# Reading a nanobody interface with a DUF86 protein

The starting design is a nanobody modelled with all three binding loops, CDR1 to CDR3, against a mostly helical face of a DUF86 domain-containing protein from Thermogladius. Every structure and outcome here comes from computational prediction, and none has been confirmed by experiment.

Target: MSSLSLEDMLTSLKKLVDDFEEIIDFAKGIRYASDRKLIKGFIQRLSNALDKTSWLLEEYGKATTGDPLMLKYIQTYHAYLTMVTIPYLKDLLYEALFELEKKGFREECDDLRVLRDRISLFLKASVEV

Starting binder: QVQLVESGGGSVQAGGSLRLSCAASGNISIIYAMGWFRQAPGKEREGVAALSTRSGSTYYADSVKGRFTVSLDNAKNTVYLQMNSLKPEDTALYYCAAGYIFVPGKALREEFYVYWGQGTQVTVSA

Co-folded model of the target and the binder:
Amino acid sequence: MSSLSLEDMLTSLKKLVDDFEEIIDFAKGIRYASDRKLIKGFIQRLSNALDKTSWLLEEYGKATTGDPLMLKYIQTYHAYLTMVTIPYLKDLLYEALFELEKKGFREECDDLRVLRDRISLFLKASVEV
Amino acid sequence: QVQLVESGGGSVQAGGSLRLSCAASGNISIIYAMGWFRQAPGKEREGVAALSTRSGSTYYADSVKGRFTVSLDNAKNTVYLQMNSLKPEDTALYYCAAGYIFVPGKALREEFYVYWGQGTQVTVSA
Repeated sequence: MSSLSLEDMLTSLKKLVDDFEEIIDFAKGIRYASDRKLIKGFIQRLSNALDKTSWLLEEYGKATTGDPLMLKYIQTYHAYLTMVTIPYLKDLLYEALFELEKKGFREECDDLRVLRDRISLFLKASVEV
Repeated sequence: QVQLVESGGGSVQAGGSLRLSCAASGNISIIYAMGWFRQAPGKEREGVAALSTRSGSTYYADSVKGRFTVSLDNAKNTVYLQMNSLKPEDTALYYCAAGYIFVPGKALREEFYVYWGQGTQVTVSA
């Protein structure tokens, strides 16, 4: 079993933070959506980012040795992602679900609830590390 | 949604073997952890074995190391628990569980598992 190098992990975390920042911008407007395609597009983007998050958190938990400075940067990006970026997105999703349920986007809201639950578990895992 | 269906439970004498199966269906692409848990009468449910669906990494409770093996058949989306050298204290209701994240060092903690099967009974007589 090969582990991700610390340099590759840091690069991936930086990119994931950027991906989530774009998703947050998308999420700010999704509660106002009346176009089902827009909601589905958002679901796909968030799902893809969470798949990358699942992968990186597993690799992060395996990281035990290496350059101390590199490990510090990895911890910083991981903390920013899990303590700032993702919690804010969770709040935006809560607001979006409240509004979109009123509009009858039942299938999309079911999908969004799964994504919200994934986020909650990621946050739980991160706090206890 | 994800559905988990366990099978393979039964009665066996101490020293015997059983193989549990857990077939996963539905939106399984978001499942990154598969685990086996058990609950004996009057006891707390405990993690037995877990597997990462991405890396294949496995984790075992100390009480079952060397006797139990967890494995995954990706083609069938089925996780197995091979139980050898069974003891009366292995008697329990065994649950399959699935989660969105595999957490090294915490893979046997039930709070990281979202989807659960109905359980299959394993009884080991002296």

Numbering is sequential along each chain, with no antibody scheme. Binder Y32 in CDR1 hydrogen-bonds to target D51, while S52 and S55 in CDR2 hydrogen-bond to target E58. The binder's CDR3 spans two helices, placing Y100 against target R118 and L121, I101 against target L57, and E111 and F112 beside target K124. This design is the first baseline, and any variant that outperforms the baseline takes its place. All replacements are in the binder.

1. Y32→D in CDR1 is predicted to impair binding. The tyrosine hydrogen-bonds to target D51 and rests against target S54, whereas the variant cannot be placed reliably. Aspartate removes the ring and may bring negative charge too near target D51.

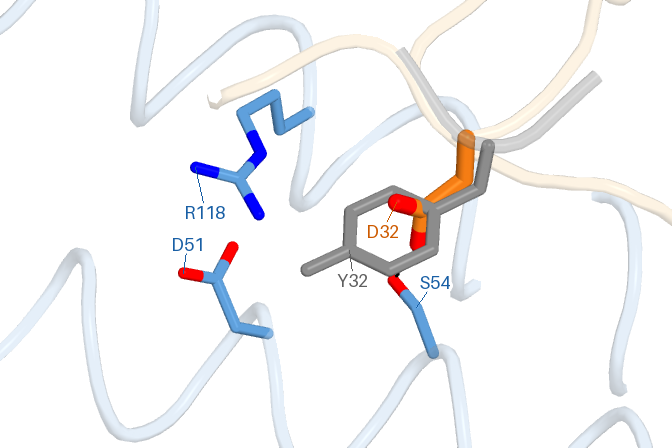
Y32→D near target D51, S54 and R118, with the old side chain gray, the new one orange and target residues blue. Only one of the repeated predictions is pictured each time, with dashes for its possible hydrogen bonds; the description keeps to bonds found in a majority of the models.

2. E111→D in CDR3 outperforms the baseline by a wide margin in silico and is carried forward. Glutamate lies against target K124 but close to the like charge of target E128. Aspartate, one carbon shorter, forms a salt bridge with that lysine and avoids the acidic neighbor. This better charge placement seems to outweigh the loss of binder R54's salt bridges to target E58 and E59.

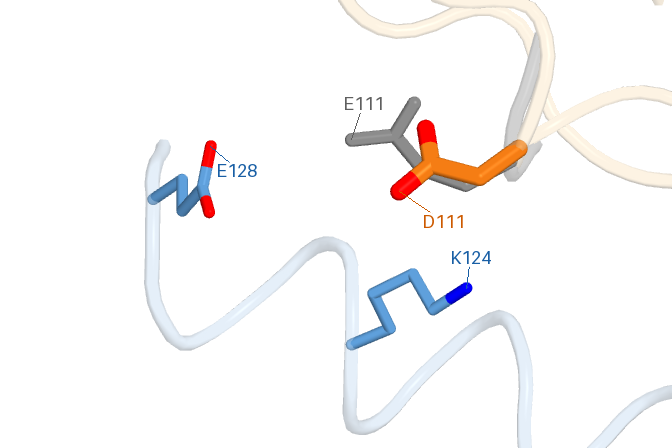
E111→D beside target K124 and E128.

3. S55→R in CDR2 is predicted to impair binding severely. The baseline serine hydrogen-bonds to target E58 and K62, and no dependable arrangement emerges with arginine. A long, positive side chain may be too bulky here, or be repelled by the lysine.

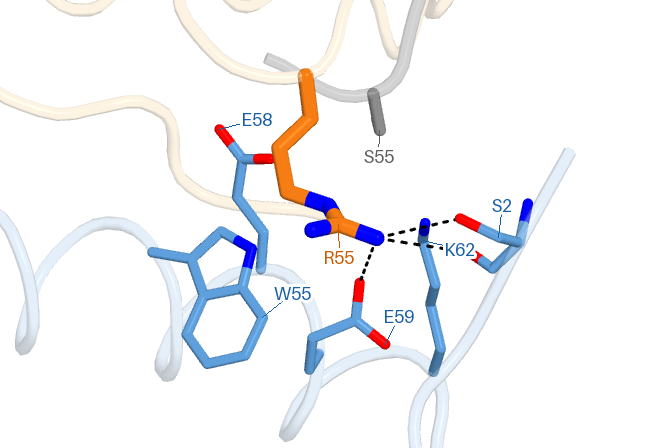
S55→R near target W55, E58, E59 and K62.

4. G99→S and F112→W, both in CDR3, are predicted to improve binding greatly, and both join the baseline. Serine grazes target L121, where glycine has no lasting contact. Tryptophan keeps phenylalanine's packing with target K124 and A125 and trades target L121 for E128. Its broader ring plausibly covers this helix end better, although the two contributions cannot be separated. Elsewhere, binder S57 loses a hydrogen bond to target K62, and binder I101 leaves target F122.

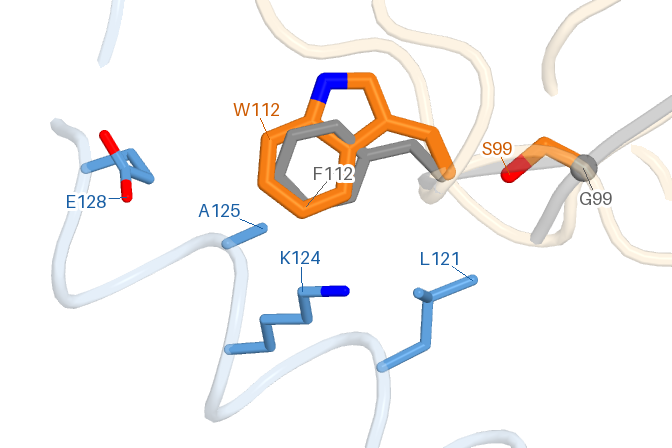
F112→W and G99→S with target L121, K124, A125 and E128.

5. With S55→T in CDR2 and S99→Y in CDR3, the variant underperforms badly in silico. Binder S55 hydrogen-bonds to target E58 and binder S99 just reaches target L121, but the variant's placement is uncertain. Both side chains grow, so crowding at either site is possible.

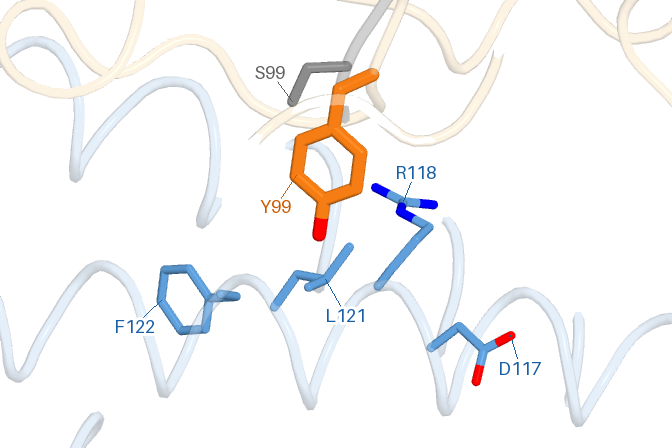
S99→Y near target D117, R118, L121 and F122.

6. Pairing D111→E with W112→Y in CDR3 is predicted to impair binding. Tyrosine keeps tryptophan's packing partners and adds a hydrogen bond to target E128. Glutamate trades the salt bridge with target K124 for packing and a backbone hydrogen bond, and again approaches target E128. Poorer charge pairing is a likely cost, though the smaller ring may contribute.

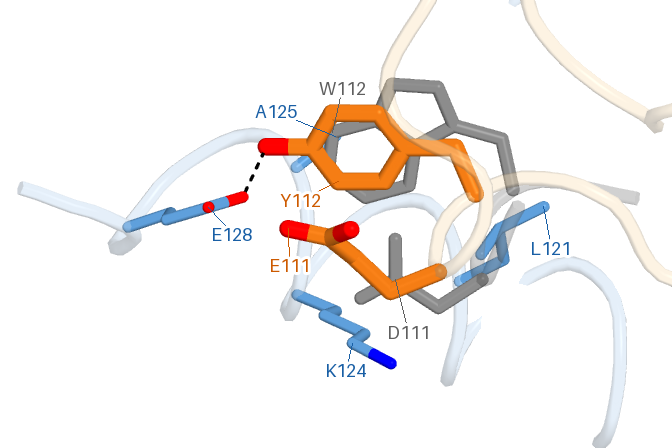
W112→Y and D111→E with target L121, K124, A125 and E128.

7. Y100→V in CDR3 sharply underperforms in silico. Tyrosine lies across target D117, R118 and L121 and makes a backbone hydrogen bond to target S54. Valine yields no trustworthy complex, perhaps because a short, branched side chain cannot cover the same surface.

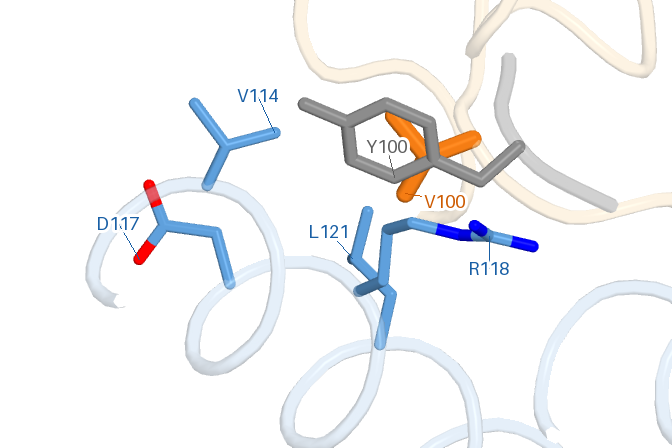
Y100→V near target V114, D117, R118 and L121.

8. D111→E and W112→F in CDR3 are together predicted to impair binding greatly. Glutamate again forfeits the salt bridge to target K124, phenylalanine does not reach target E128, and binder K106 loses its salt bridge to that residue. This variant differs from variant 6 only at position 112, so its larger setback suggests that a ring reaching target E128 is useful.

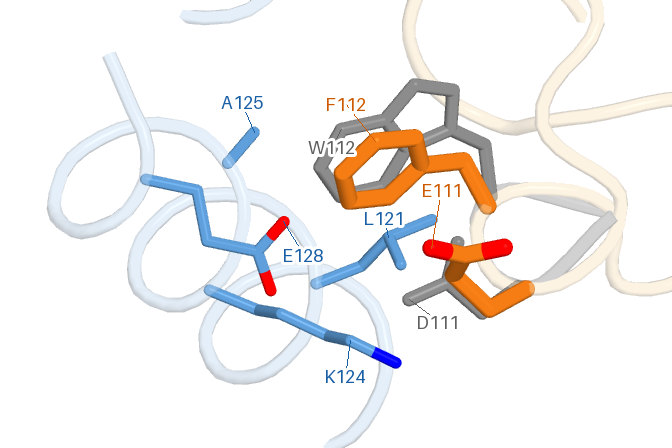
W112→F and D111→E with target L121, K124, A125 and E128.

9. The CDR3 combination of P104→G and W112→F underperforms heavily in silico. Glycine gives up proline's contact with target E58, and phenylalanine gives up target E128. Binder K106 swaps its salt bridge for a hydrogen bond to the backbone of target A125, and binder I30 leaves target R118. A more flexible loop and a smaller ring could both contribute.

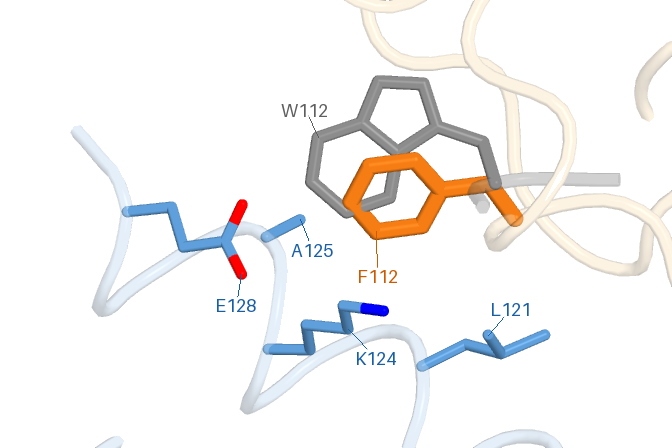
W112→F beside target L121, K124, A125 and E128.

10. S57→D in CDR2 with V114→L in CDR3 is predicted to impair binding substantially. Serine only brushes target E58, while aspartate sets a like charge beside it and forms a salt bridge with target K62. Leucine meets target L121 more fully than valine does. Repulsion may outweigh these added contacts, but neither replacement is tested alone.

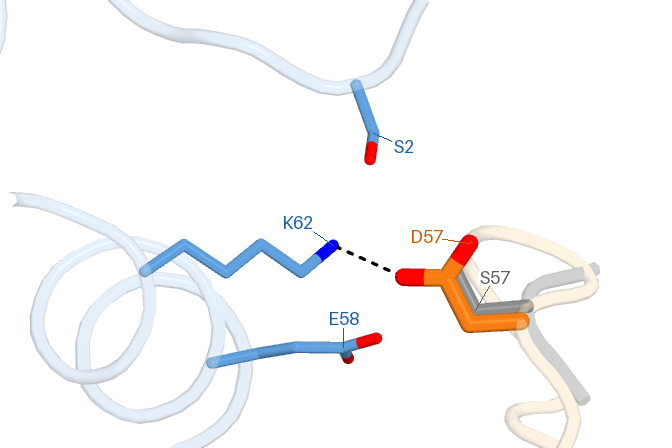
S57→D near target S2, E58 and K62.

11. Y32→G in CDR1 plus R109→F in CDR3 greatly underperforms the baseline in silico. Neither new residue holds a stable contact, so tyrosine's hydrogen bond to target D51 and arginine's salt bridge to target E128 disappear. Binder I101, P104 and D111 also lose contacts, suggesting that the disturbance spreads across the interface.

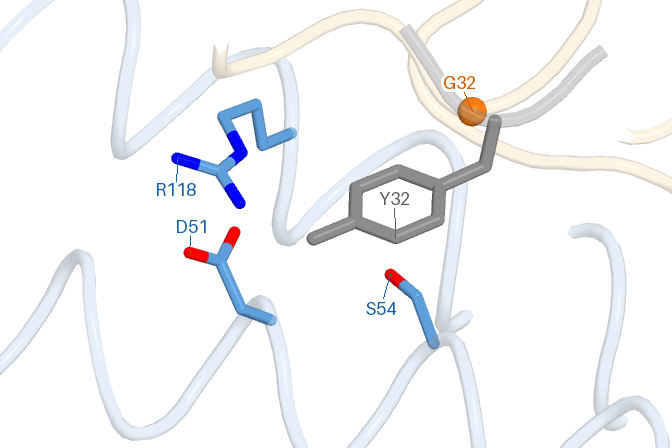
Y32→G near target D51, S54 and R118.

12. R54→E in CDR2 is predicted to impair binding. In this baseline, arginine rests on target W55 and again forms salt bridges with target E58 and E59, despite the nearby positive charge of target K62. Glutamate gains a hydrogen bond to target S54 but sits close to target E58. The reversed charge probably suits this acidic patch poorly.

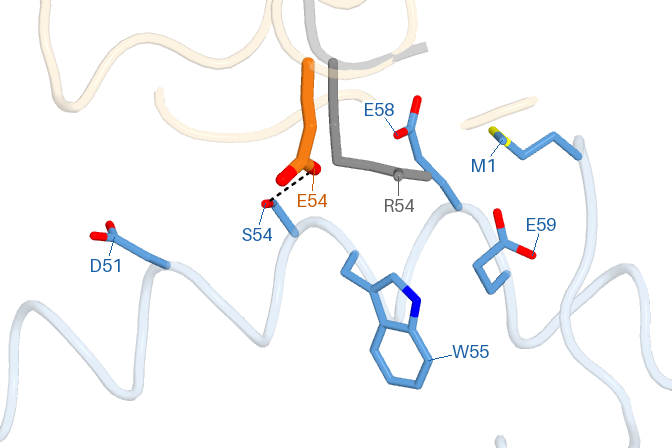
Binder R54→E near target S54, W55, E58 and E59.

13. A variant carrying I30→F in CDR1 and Y100→R in CDR3 underperforms severely in silico. Both original residues lean on target R118, and the new complex is too uncertain to read. An arginine could repel that target residue, though the bulkier phenylalanine may also matter.

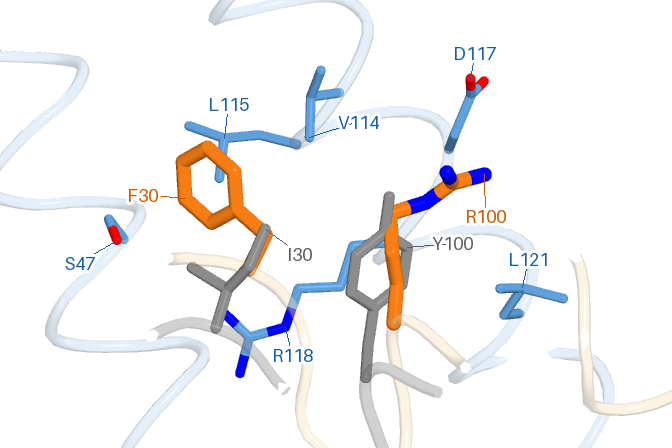
Y100→R and I30→F near target D117, R118 and L121.

14. Y100→I and P104→A in CDR3 are predicted to impair binding sharply. The baseline has tyrosine against target D117, R118 and L121 and proline against target E58, while the variant finds no convincing fit. As in variant 7, an aliphatic residue may be a poor substitute for the ring, and losing proline could also loosen the loop.

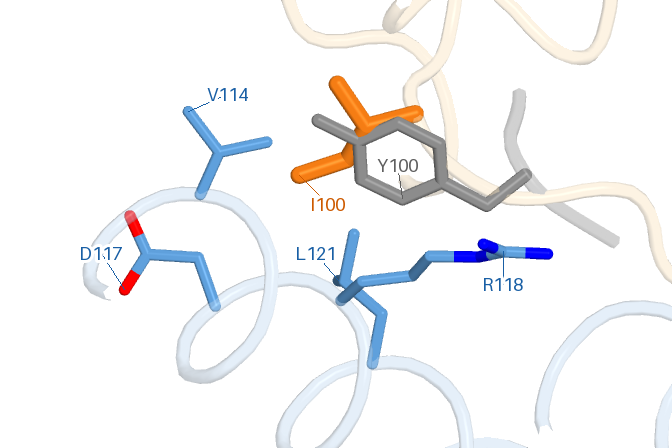
Y100→I near target V114, D117, R118 and L121.

15. Combining S99→Q with I101→L in CDR3 gives a variant that underperforms by a wide margin in silico. Serine lightly touches target L121, and isoleucine sits against target L57 and L121. With no reliable placement for the variant, contacts cannot settle the cause, although crowding at position 99 would also fit variant 5.

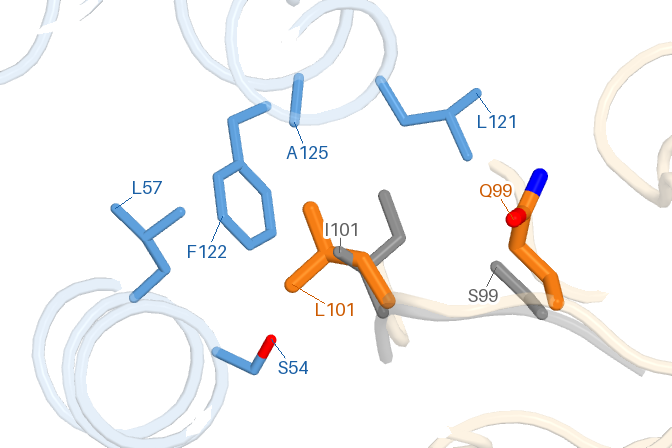
I101→L and S99→Q near target L57, L121, F122 and A125.

16. F102→Y with D111→Q in CDR3 is predicted to impair binding. Either ring at position 102 lies against target E58. Neutral glutamine still touches target K124 but cannot form aspartate's salt bridge. That loss is the likelier cause, in keeping with variant 2.

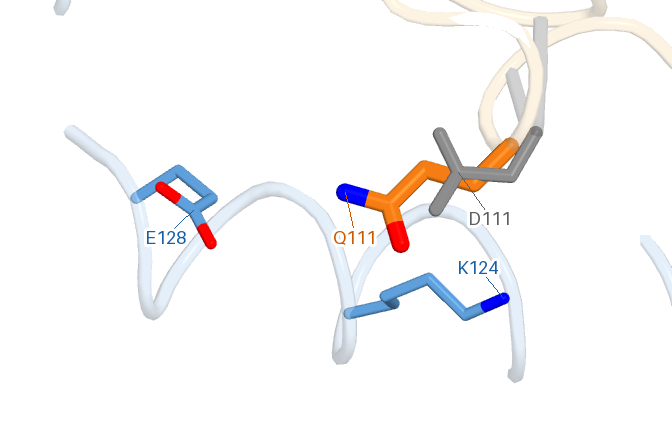
D111→Q beside target K124 and E128.

17. I30→G in CDR1 with F102→Y in CDR3 outperforms the baseline in silico, and both replacements are kept. Isoleucine's packing against target R118 gives way to glancing contacts with target D51 and R118, while the ring at position 102 stays on target E58. Binder Y32 now meets target W55 and hydrogen-bonds to target E58, and binder Y100 leaves target D117. Glycine may let CDR1 settle differently, but neither replacement can be credited alone.

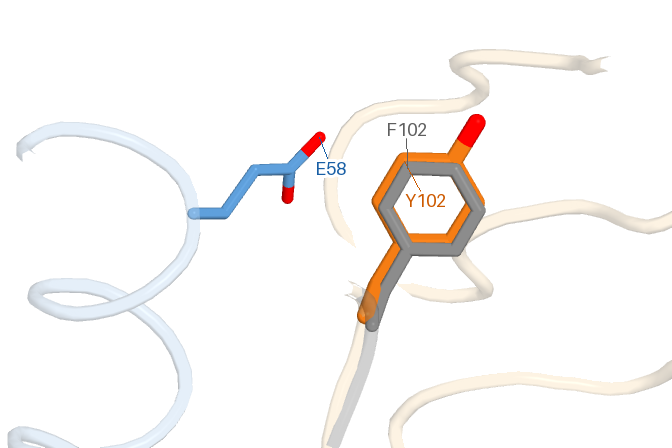
F102→Y beside target E58.

Variant 17 is the best design overall, carrying I30→G, G99→S, F102→Y, E111→D and F112→W. It far outperforms the starting design in silico, and its interface is predicted with confidence.

Final binder: QVQLVESGGGSVQAGGSLRLSCAASGNISGIYAMGWFRQAPGKEREGVAALSTRSGSTYYADSVKGRFTVSLDNAKNTVYLQMNSLKPEDTALYYCAASYIYVPGKALREDWYVYWGQGTQVTVSA

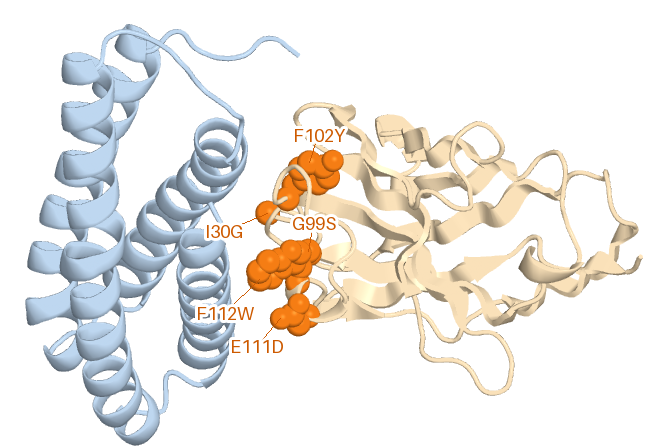
The whole final complex, with the target pale blue, the binder pale orange and side chains that differ from the start as orange spheres.

Against this target, the predictions favor a binder that serves three patches. Around target E58, they favor neutral hydrogen-bond donors at binder Y32, S52, S55 and S57, with binder Y102 and P104 packing alongside and binder R54 on target W55. In the middle, they favor keeping the aromatic binder Y100 over target R118 and L121, and the hydrophobic binder I101 against target L57 and L121. Near the target's C-terminus, they favor a short acid at binder position 111 to pair with target K124, a broad ring at binder position 112, and positive binder K106 and R109 facing target E128.

The predictions disfavor acids at binder positions 32 and 54, arginine at 55, loss of the ring at 100, and glutamate at 111. Less certainly, because the evidence comes from paired replacements, they favor keeping binder positions 30 and 99 small, retaining proline at 104 and avoiding an acid at 57.